A tyrosine stood at the centre of this binding site, on a helix of the DNA-directed RNA polymerase subunit omega from Lactobacillales. Both chains of the starting antibody Fv reached it, while a methionine one helical turn away lay against VH. Every structure and outcome here was computed, and none was measured.

Target sequence: MLLEPSLDRLMDRIDSQYSLVMLAAKRAHQLDEAEDLADERLLDHYKSERNIGKALEEIESGDLVIDSSKLKGE

Starting design: VH: EVQLVQSGAEVKKPGSSVKVSCKASGGSFSRHVYSWVRQAPGQGLEWMGAILLSIDATNYAQKFQGRVTITADESTSTAYMELSSLRSEDTAVYYCARLPSRRDKDHYWGQGTLVTVSS VL: NFMLTQPHSVSESPGKTVTISCTRSSGSIGSNNVQWYQQRPGSAPTTVIYENNKRASGVPDRFSGSIDSSSNSASLTISGLKTEDEADYYCQSADISDAYFIFGGGTKLTVL

Predicted structure:
């Protein structure tokens, strides 16, 4: 389990732990498929080396939201 | 109140497929995660997978990878679980569940669908 | 993926208190929320505890949930046992890193 970001902080951003799992997994898969992470990243810097952790950081920051129209840099 | 009504019991032969439906009442169908869980006779609950339609996301348990397909239809508020290449050990009651959110902390479970796989 | 291990069965007399454990095999129990489901014979499961220690609607306050980081476990405690509490109980958590929802093996509670 990634300890950063904490579950408490993530739950400030998203309406359920279940939606969190679904969104983070989908985003991590998108990052896995990217040829150049710079084209897909929503943050300047990531603490995590794993794409699932990067997805969680994007959710924590509010740059990745459940509204599908806001998956990139909104 | 939210209700989940599942399709009726099915008897299947090995090697065939089954598709179980789960119709939800109430609004906001696409904004909730719908999960599928099965229970073999005398056994515990086993998670199969889930769908969140609003972001077109599905996740499957590794055990069922390649054999399970979970879909949903917003217009009918219905989730589906299809399991292929059925074996006798797939005999179980299959449940759908709507998982809680900040706005609705209640869990909702369908009544279950018995699928019997026998020759 | 981690496993959630529960005792196969527990029993206790009416009016007494029982505790059902749910031990996580790897990673911290506190990293994800734990739910508890009750399943009476012939029925679909129902939620009794969500988010570690919160009771679902209509669940009596004699049901409580807790987590203990030192034993890496969650517990469901039922005080003032009644015969209607006789059921199977499952803990459940999420593995966010692998995008899985994990159930414990289940515990049969007998009220003698």

Numbering runs sequentially along each chain. Binder residues are marked VH or VL, and unmarked ones, such as that Tyr18 and Met22, belong to the target.

## Design 1: VL F101L

VL Phe101, in CDR-L3, rested against Tyr18 and Val21. With F101L, predicted affinity decreased relative to the start. The complex could no longer be modelled with confidence, so the new contacts were unknown, but leucine may have been a poor substitute for a broad aromatic face beside Tyr18.

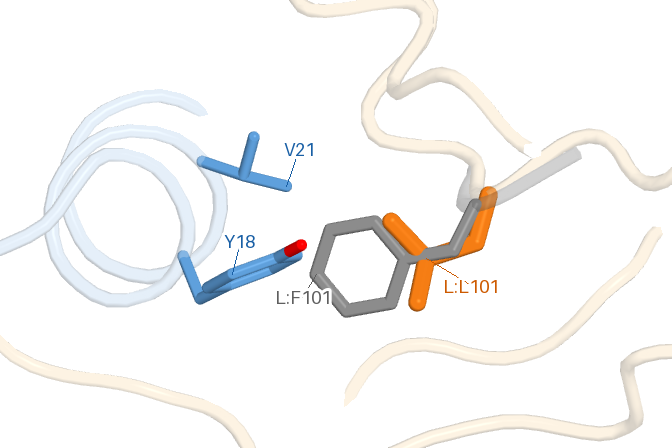
VL F101L beside Tyr18 and Val21, with the old side chain gray, the new one orange and target residues blue. Dashes in these pictures mark polar contacts in a single prediction; the text follows the consensus of the predictions, so the two can differ.

## Design 2: VH L52W

L52W put tryptophan in CDR-H2, where VH Leu52 lay against Ser19 and Met22. Computed binding went down sharply. No reliable binding arrangement emerged, perhaps because the large, rigid indole could not fit so close to the helix.

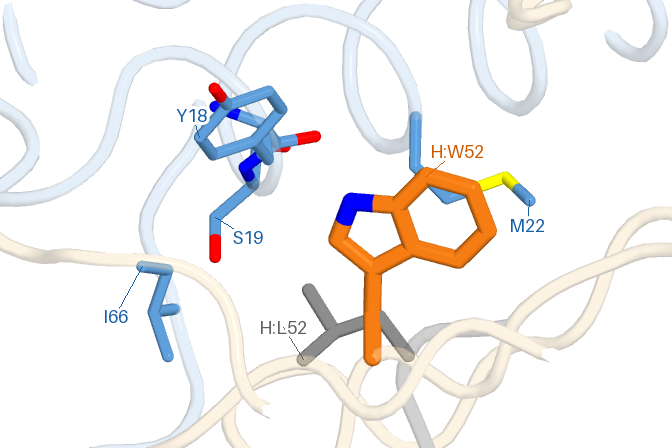
VH L52W with Tyr18, Ser19, Met22 and Ile66.

## Design 3: VL Q35N

VL Gln35, in CDR-L1, hydrogen-bonded to Gln17 and Tyr18, and Q35N shortened it by one carbon. Predicted affinity held about level, leaving the start as the running best. Asparagine kept only the bond to Tyr18, suggesting that the one to Gln17 added little.

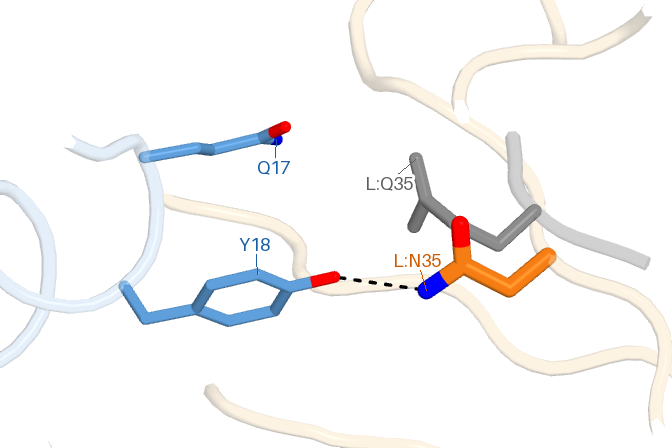
VL Q35N near Gln17 and Tyr18.

## Design 4: VH S101R and VL A94L

Two small residues grew. S101R replaced VH Ser101, which grazed Asp15 and Ser16 from CDR-H3, and A94L replaced VL Ala94, which just reached Gln17 and Val21 from CDR-L3. The pair was predicted to improve binding and became the running best.

Arginine lay along Asp15 and Ser16 and formed a salt bridge with Asp15, while leucine fitted against Gln17, Tyr18 and Val21. Nearby, VH Pro100 gained a backbone hydrogen bond to Ser16, although VH Arg102 lost its bond to the Ile14 backbone and VL Phe101 lost contact with Val21. Charge pairing, fuller packing or both could explain the gain.

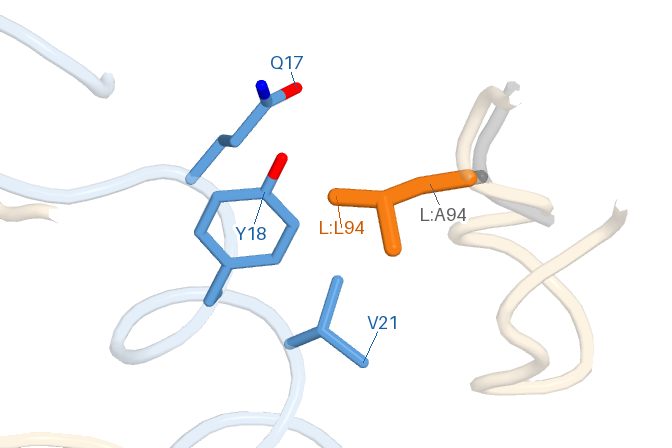
VL A94L with Gln17, Tyr18 and Val21.

## Design 5: VH R103N

R103N removed a positive charge from CDR-H3, where VH Arg103 had no lasting contact with the target. Computed binding stayed much the same, and the mutation was not kept. Asparagine found no partner either, which probably explained the indifference.

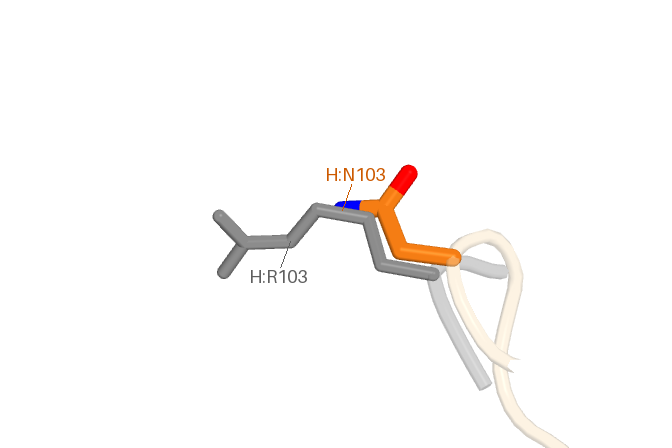
VH R103N, with no target residue close enough to draw.

## Design 6: VL N33Y and VL A99V

VL Asn33 in CDR-L1 brushed Leu7 and Gln17, and VL Ala99 in CDR-L3 skimmed Val21 and Ala25. The predicted effect of N33Y with A99V was positive, and both joined the running best.

Tyrosine now covered Leu7, Met11 and Gln17, and valine sat firmly against Val21 and Ala25. The larger side chains probably buried more of this mostly hydrophobic surface, though their separate contributions were unknown.

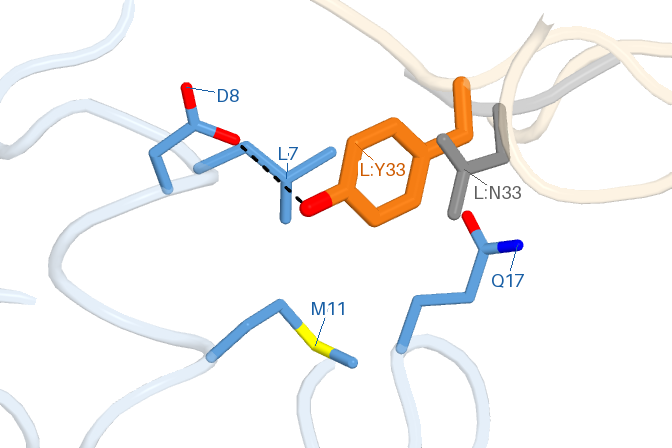
VL N33Y with Leu7, Asp8, Met11 and Gln17.

## Design 7: VH V33Y and VH I51Y

V33Y and I51Y introduced two tyrosines. VH Val33, in CDR-H1, had nestled against Tyr18 and Met22, whereas VH Ile51, in CDR-H2, hardly reached Met22. Predicted affinity decreased steeply.

Each tyrosine kept its predecessor's contacts and VH Arg31 picked up Lys72, but VL Gln35 lost its hydrogen bond to Tyr18. A bulky ring at VH position 33 may have nudged Tyr18, although the second mutation could also have contributed.

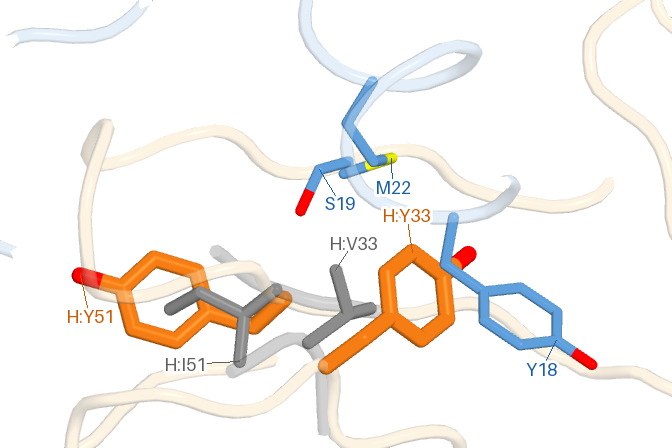
VH V33Y and VH I51Y near Tyr18, Ser19 and Met22.

## Design 8: VH V33A and VH I55L

V33A trimmed the same valine beside Tyr18 and Met22. With it came I55L in CDR-H2, where VH Ile55 touched Met22, Leu23 and Ile66 and made a backbone hydrogen bond to Lys26. Together they were predicted to diminish binding greatly.

Leucine preserved those contacts, and VH Arg31 gained a bond to the Glu74 backbone. Alanine, however, lost Met22 and scarcely reached Tyr18, making a gap at the centre the likelier cause.

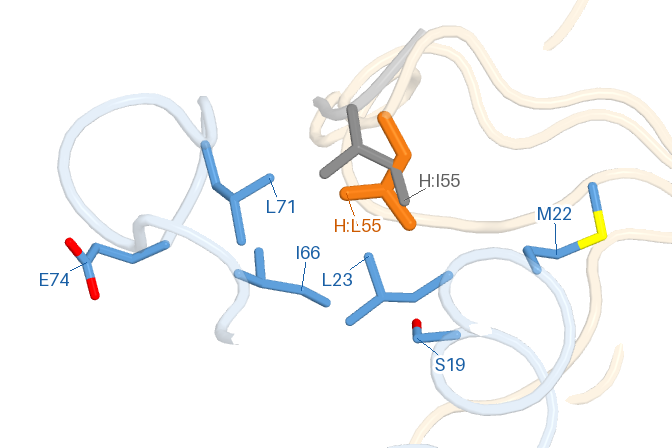
VH I55L among target residues including Met22, Leu23 and Ile66.

## Design 9: VH I55N and VH R102G

I55N put a polar side chain in place of the isoleucine against Met22, Leu23 and Ile66. R102G stripped the side chain from VH Arg102 in CDR-H3, which lay against Met11 and Asp15 and hydrogen-bonded to both backbones. Computed binding went down.

Asparagine traded Met22 for contact and a hydrogen bond with Asp67, and glycine retained only the backbone bond to Asp15. VH Arg101 also slipped off Ser16. The lost packing plausibly outweighed the polar gains, which included a salt bridge between VH Asp56 and Lys70.

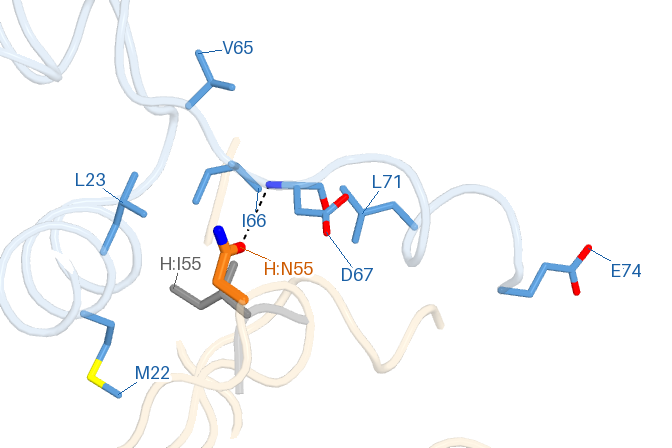
VH I55N with neighbours including Met22, Leu23, Ile66 and Asp67.

## Design 10: VH T58A

VH Thr58, in CDR-H2, made only glancing contact with Met22. T58A had essentially no predicted effect and was left behind. Alanine touched Met22 just as lightly, so the threonine side chain apparently offered the interface little.

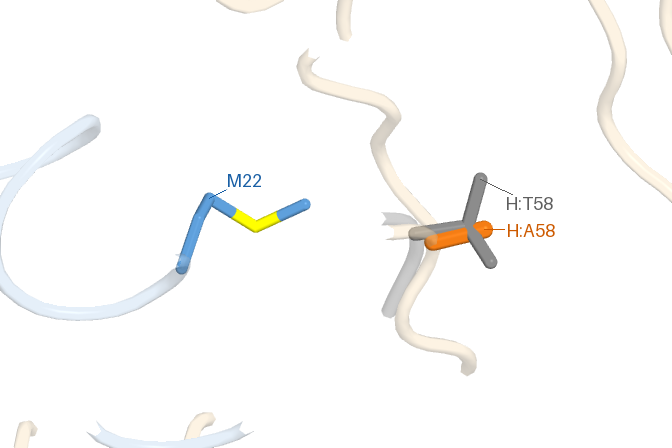
VH T58A beside Met22.

## Design 11: VH S54I

S54I placed a hydrophobic residue in CDR-H2, where VH Ser54 brushed Lys70. Predicted affinity hardly moved, and the running best stood. Although VL Gln92 gained a hydrogen bond to Tyr18, isoleucine made no consistent contact and presumably buried little target surface.

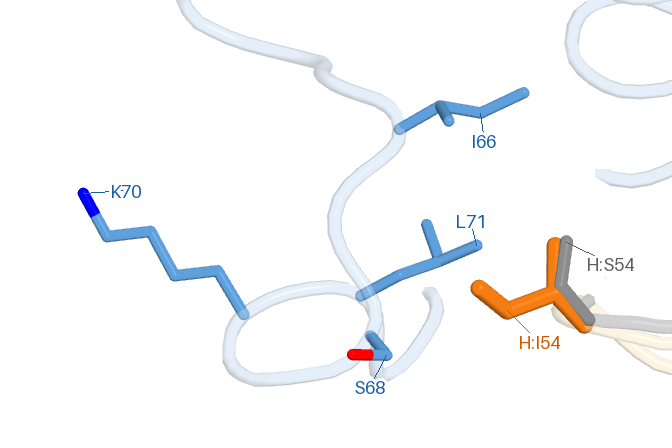
VH S54I with Ile66, Ser68, Lys70 and Leu71.

## Design 12: VH V33M

V33M changed only the valine that met Tyr18 and Met22. The predicted effect was strongly negative.

Methionine still touched both, but VH Ala50 lost Met22, VL Leu94 lost Tyr18 and VL Ile96 lost Val21. The longer side chain seemed to prop the helix away from both chains. Alongside the tyrosine and alanine designs, this suggested a space closely matched to valine.

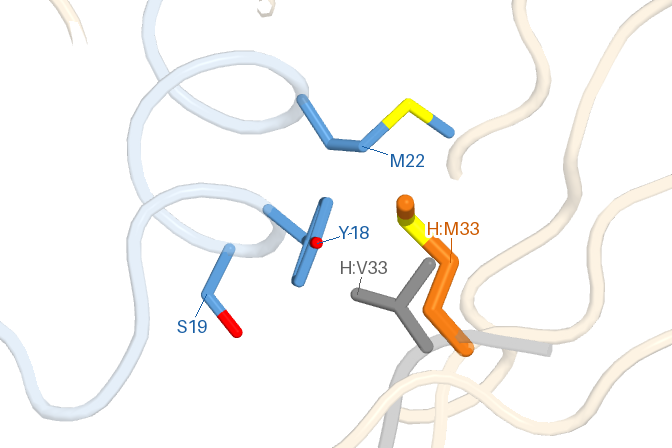
VH V33M with Tyr18, Ser19 and Met22.

## Design 13: VH I51W and VH P100F

I51W enlarged VH Ile51, at the fringe of Met22. P100F replaced VH Pro100 in CDR-H3, which leaned on Tyr18 and bonded to Ser16 through its backbone. The combination was predicted to impair binding.

Both new residues kept the old contacts, and only the hydrogen bond from VH Arg102 to the Met11 backbone disappeared. The contacts explained little, though added bulk or the loss of proline's rigidity might have unsettled the loops.

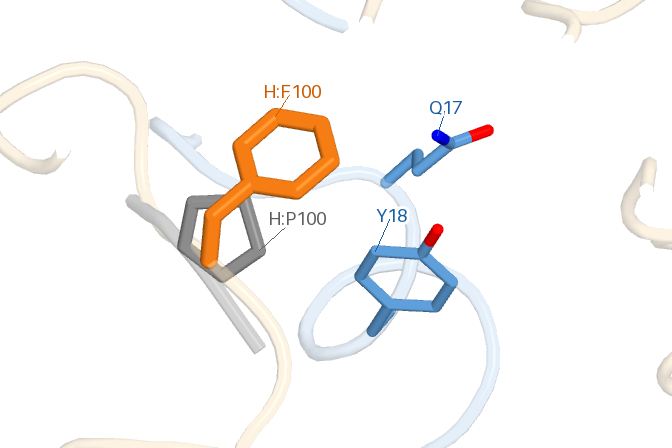
VH P100F near Gln17 and Tyr18.

## Design 14: VH H107E

H107E brought a negative charge to CDR-H3, where VH His107 made no stable contact with the target. Computed binding went up, giving a new running best.

Glutamate did not engage the target either, so the contacts did not explain the gain. VH Arg102 again lost its bond to the Met11 backbone, suggesting that this bond was dispensable.

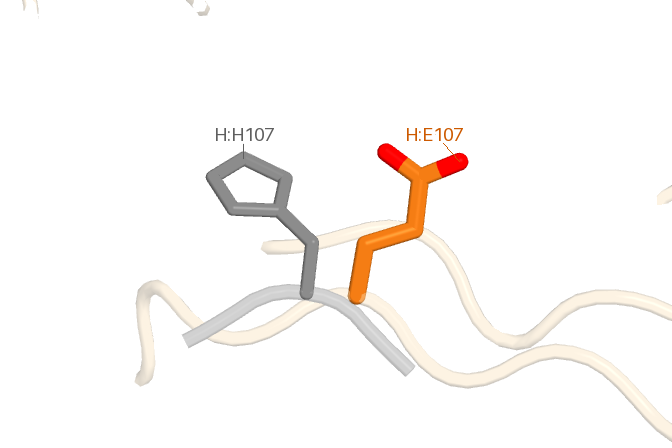
VH H107E, with no target residue near enough to show.

## Design 15: VH L99G and VL Y33W

L99G removed the side chain of VH Leu99, which pressed on Tyr18 from CDR-H3. Y33W enlarged VL Tyr33, which covered Leu7, Met11 and Gln17 and by now hydrogen-bonded to Asp8. Predicted affinity decreased.

Glycine made only faint contact with Tyr18, while tryptophan kept the packing but lacked the Asp8 bond. VH Arg101 lost Ser16, and VH Arg102 exchanged its Met11 packing for bonds to the Met11 and Ile14 backbones. Uncovering Tyr18 was a plausible cause, though neither mutation was tested alone.

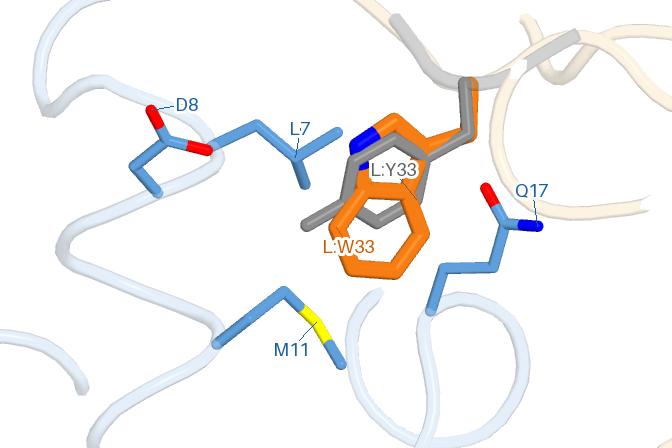
VL Y33W with Leu7, Asp8, Met11 and Gln17.

## Design 16: VH R103F

R103F put an aromatic ring in place of VH Arg103, which now grazed Asp15. Computed binding was about unchanged, and the mutation was not adopted.

Phenylalanine, like asparagine earlier, made no persistent contact. VH Arg102 again swapped Met11 packing for the two bonds to the target backbone, and VL Tyr33 lost its Asp8 bond, hinting that these details mattered little.

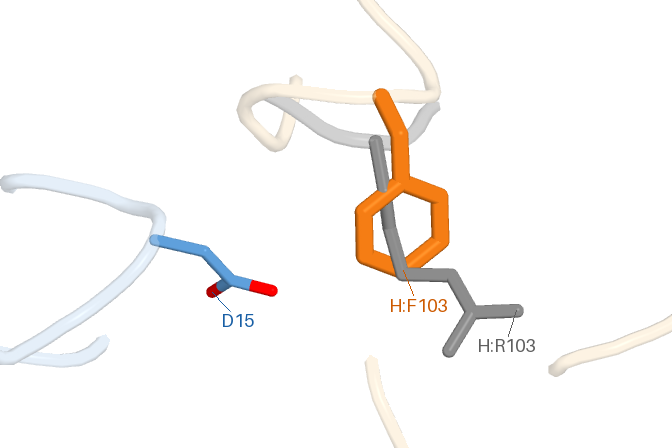
VH R103F near Asp15.

## What the predictions favored

Design 14 was the overall best, carrying VH S101R and H107E with VL N33Y, A94L and A99V. Its interface was confidently modelled, and its predicted affinity was far above that of the start.

Final design: VH: EVQLVQSGAEVKKPGSSVKVSCKASGGSFSRHVYSWVRQAPGQGLEWMGAILLSIDATNYAQKFQGRVTITADESTSTAYMELSSLRSEDTAVYYCARLPRRRDKDEYWGQGTLVTVSS VL: NFMLTQPHSVSESPGKTVTISCTRSSGSIGSNYVQWYQQRPGSAPTTVIYENNKRASGVPDRFSGSIDSSSNSASLTISGLKTEDEADYYCQSLDISDVYFIFGGGTKLTVL

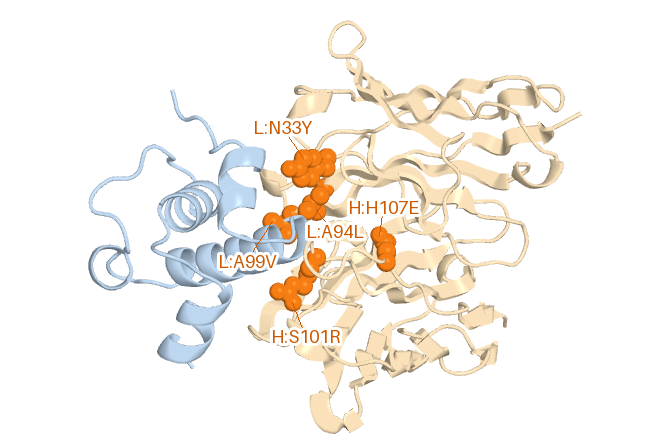
The whole final complex, with the target pale blue, the binder pale orange and side chains that differ from the start as orange spheres.

The predictions favored a snug, mostly hydrophobic cradle for Tyr18 and Met22. It used a compact valine at VH 33, leucines at VH 52 and 99, an aromatic ring at VL 101 and an amide at VL 35 to hydrogen-bond with Tyr18. Beside it, VH Ile55 covered Leu23 and Ile66, and the CDR-H2 backbone held Lys26.

Around that core, the favored designs turned glancing contacts into full ones, with aliphatic side chains at VL 94 and 99 around Val21, a tyrosine at VL 33 over Leu7 and Met11, and an arginine at VH 101 opposite Asp15. These gains came in pairs, so the credit was shared. VL Asp98 supplied another salt bridge, to Arg50, and glutamate was preferred at VH 107 for no visible reason.

Mutations at VH 54, 58 and 103 made little predicted difference. The designs to avoid were those that crowded the central helix, removed packing from Tyr18 and Met22, or gave up hydrophobic contact for polar bonds at the rim.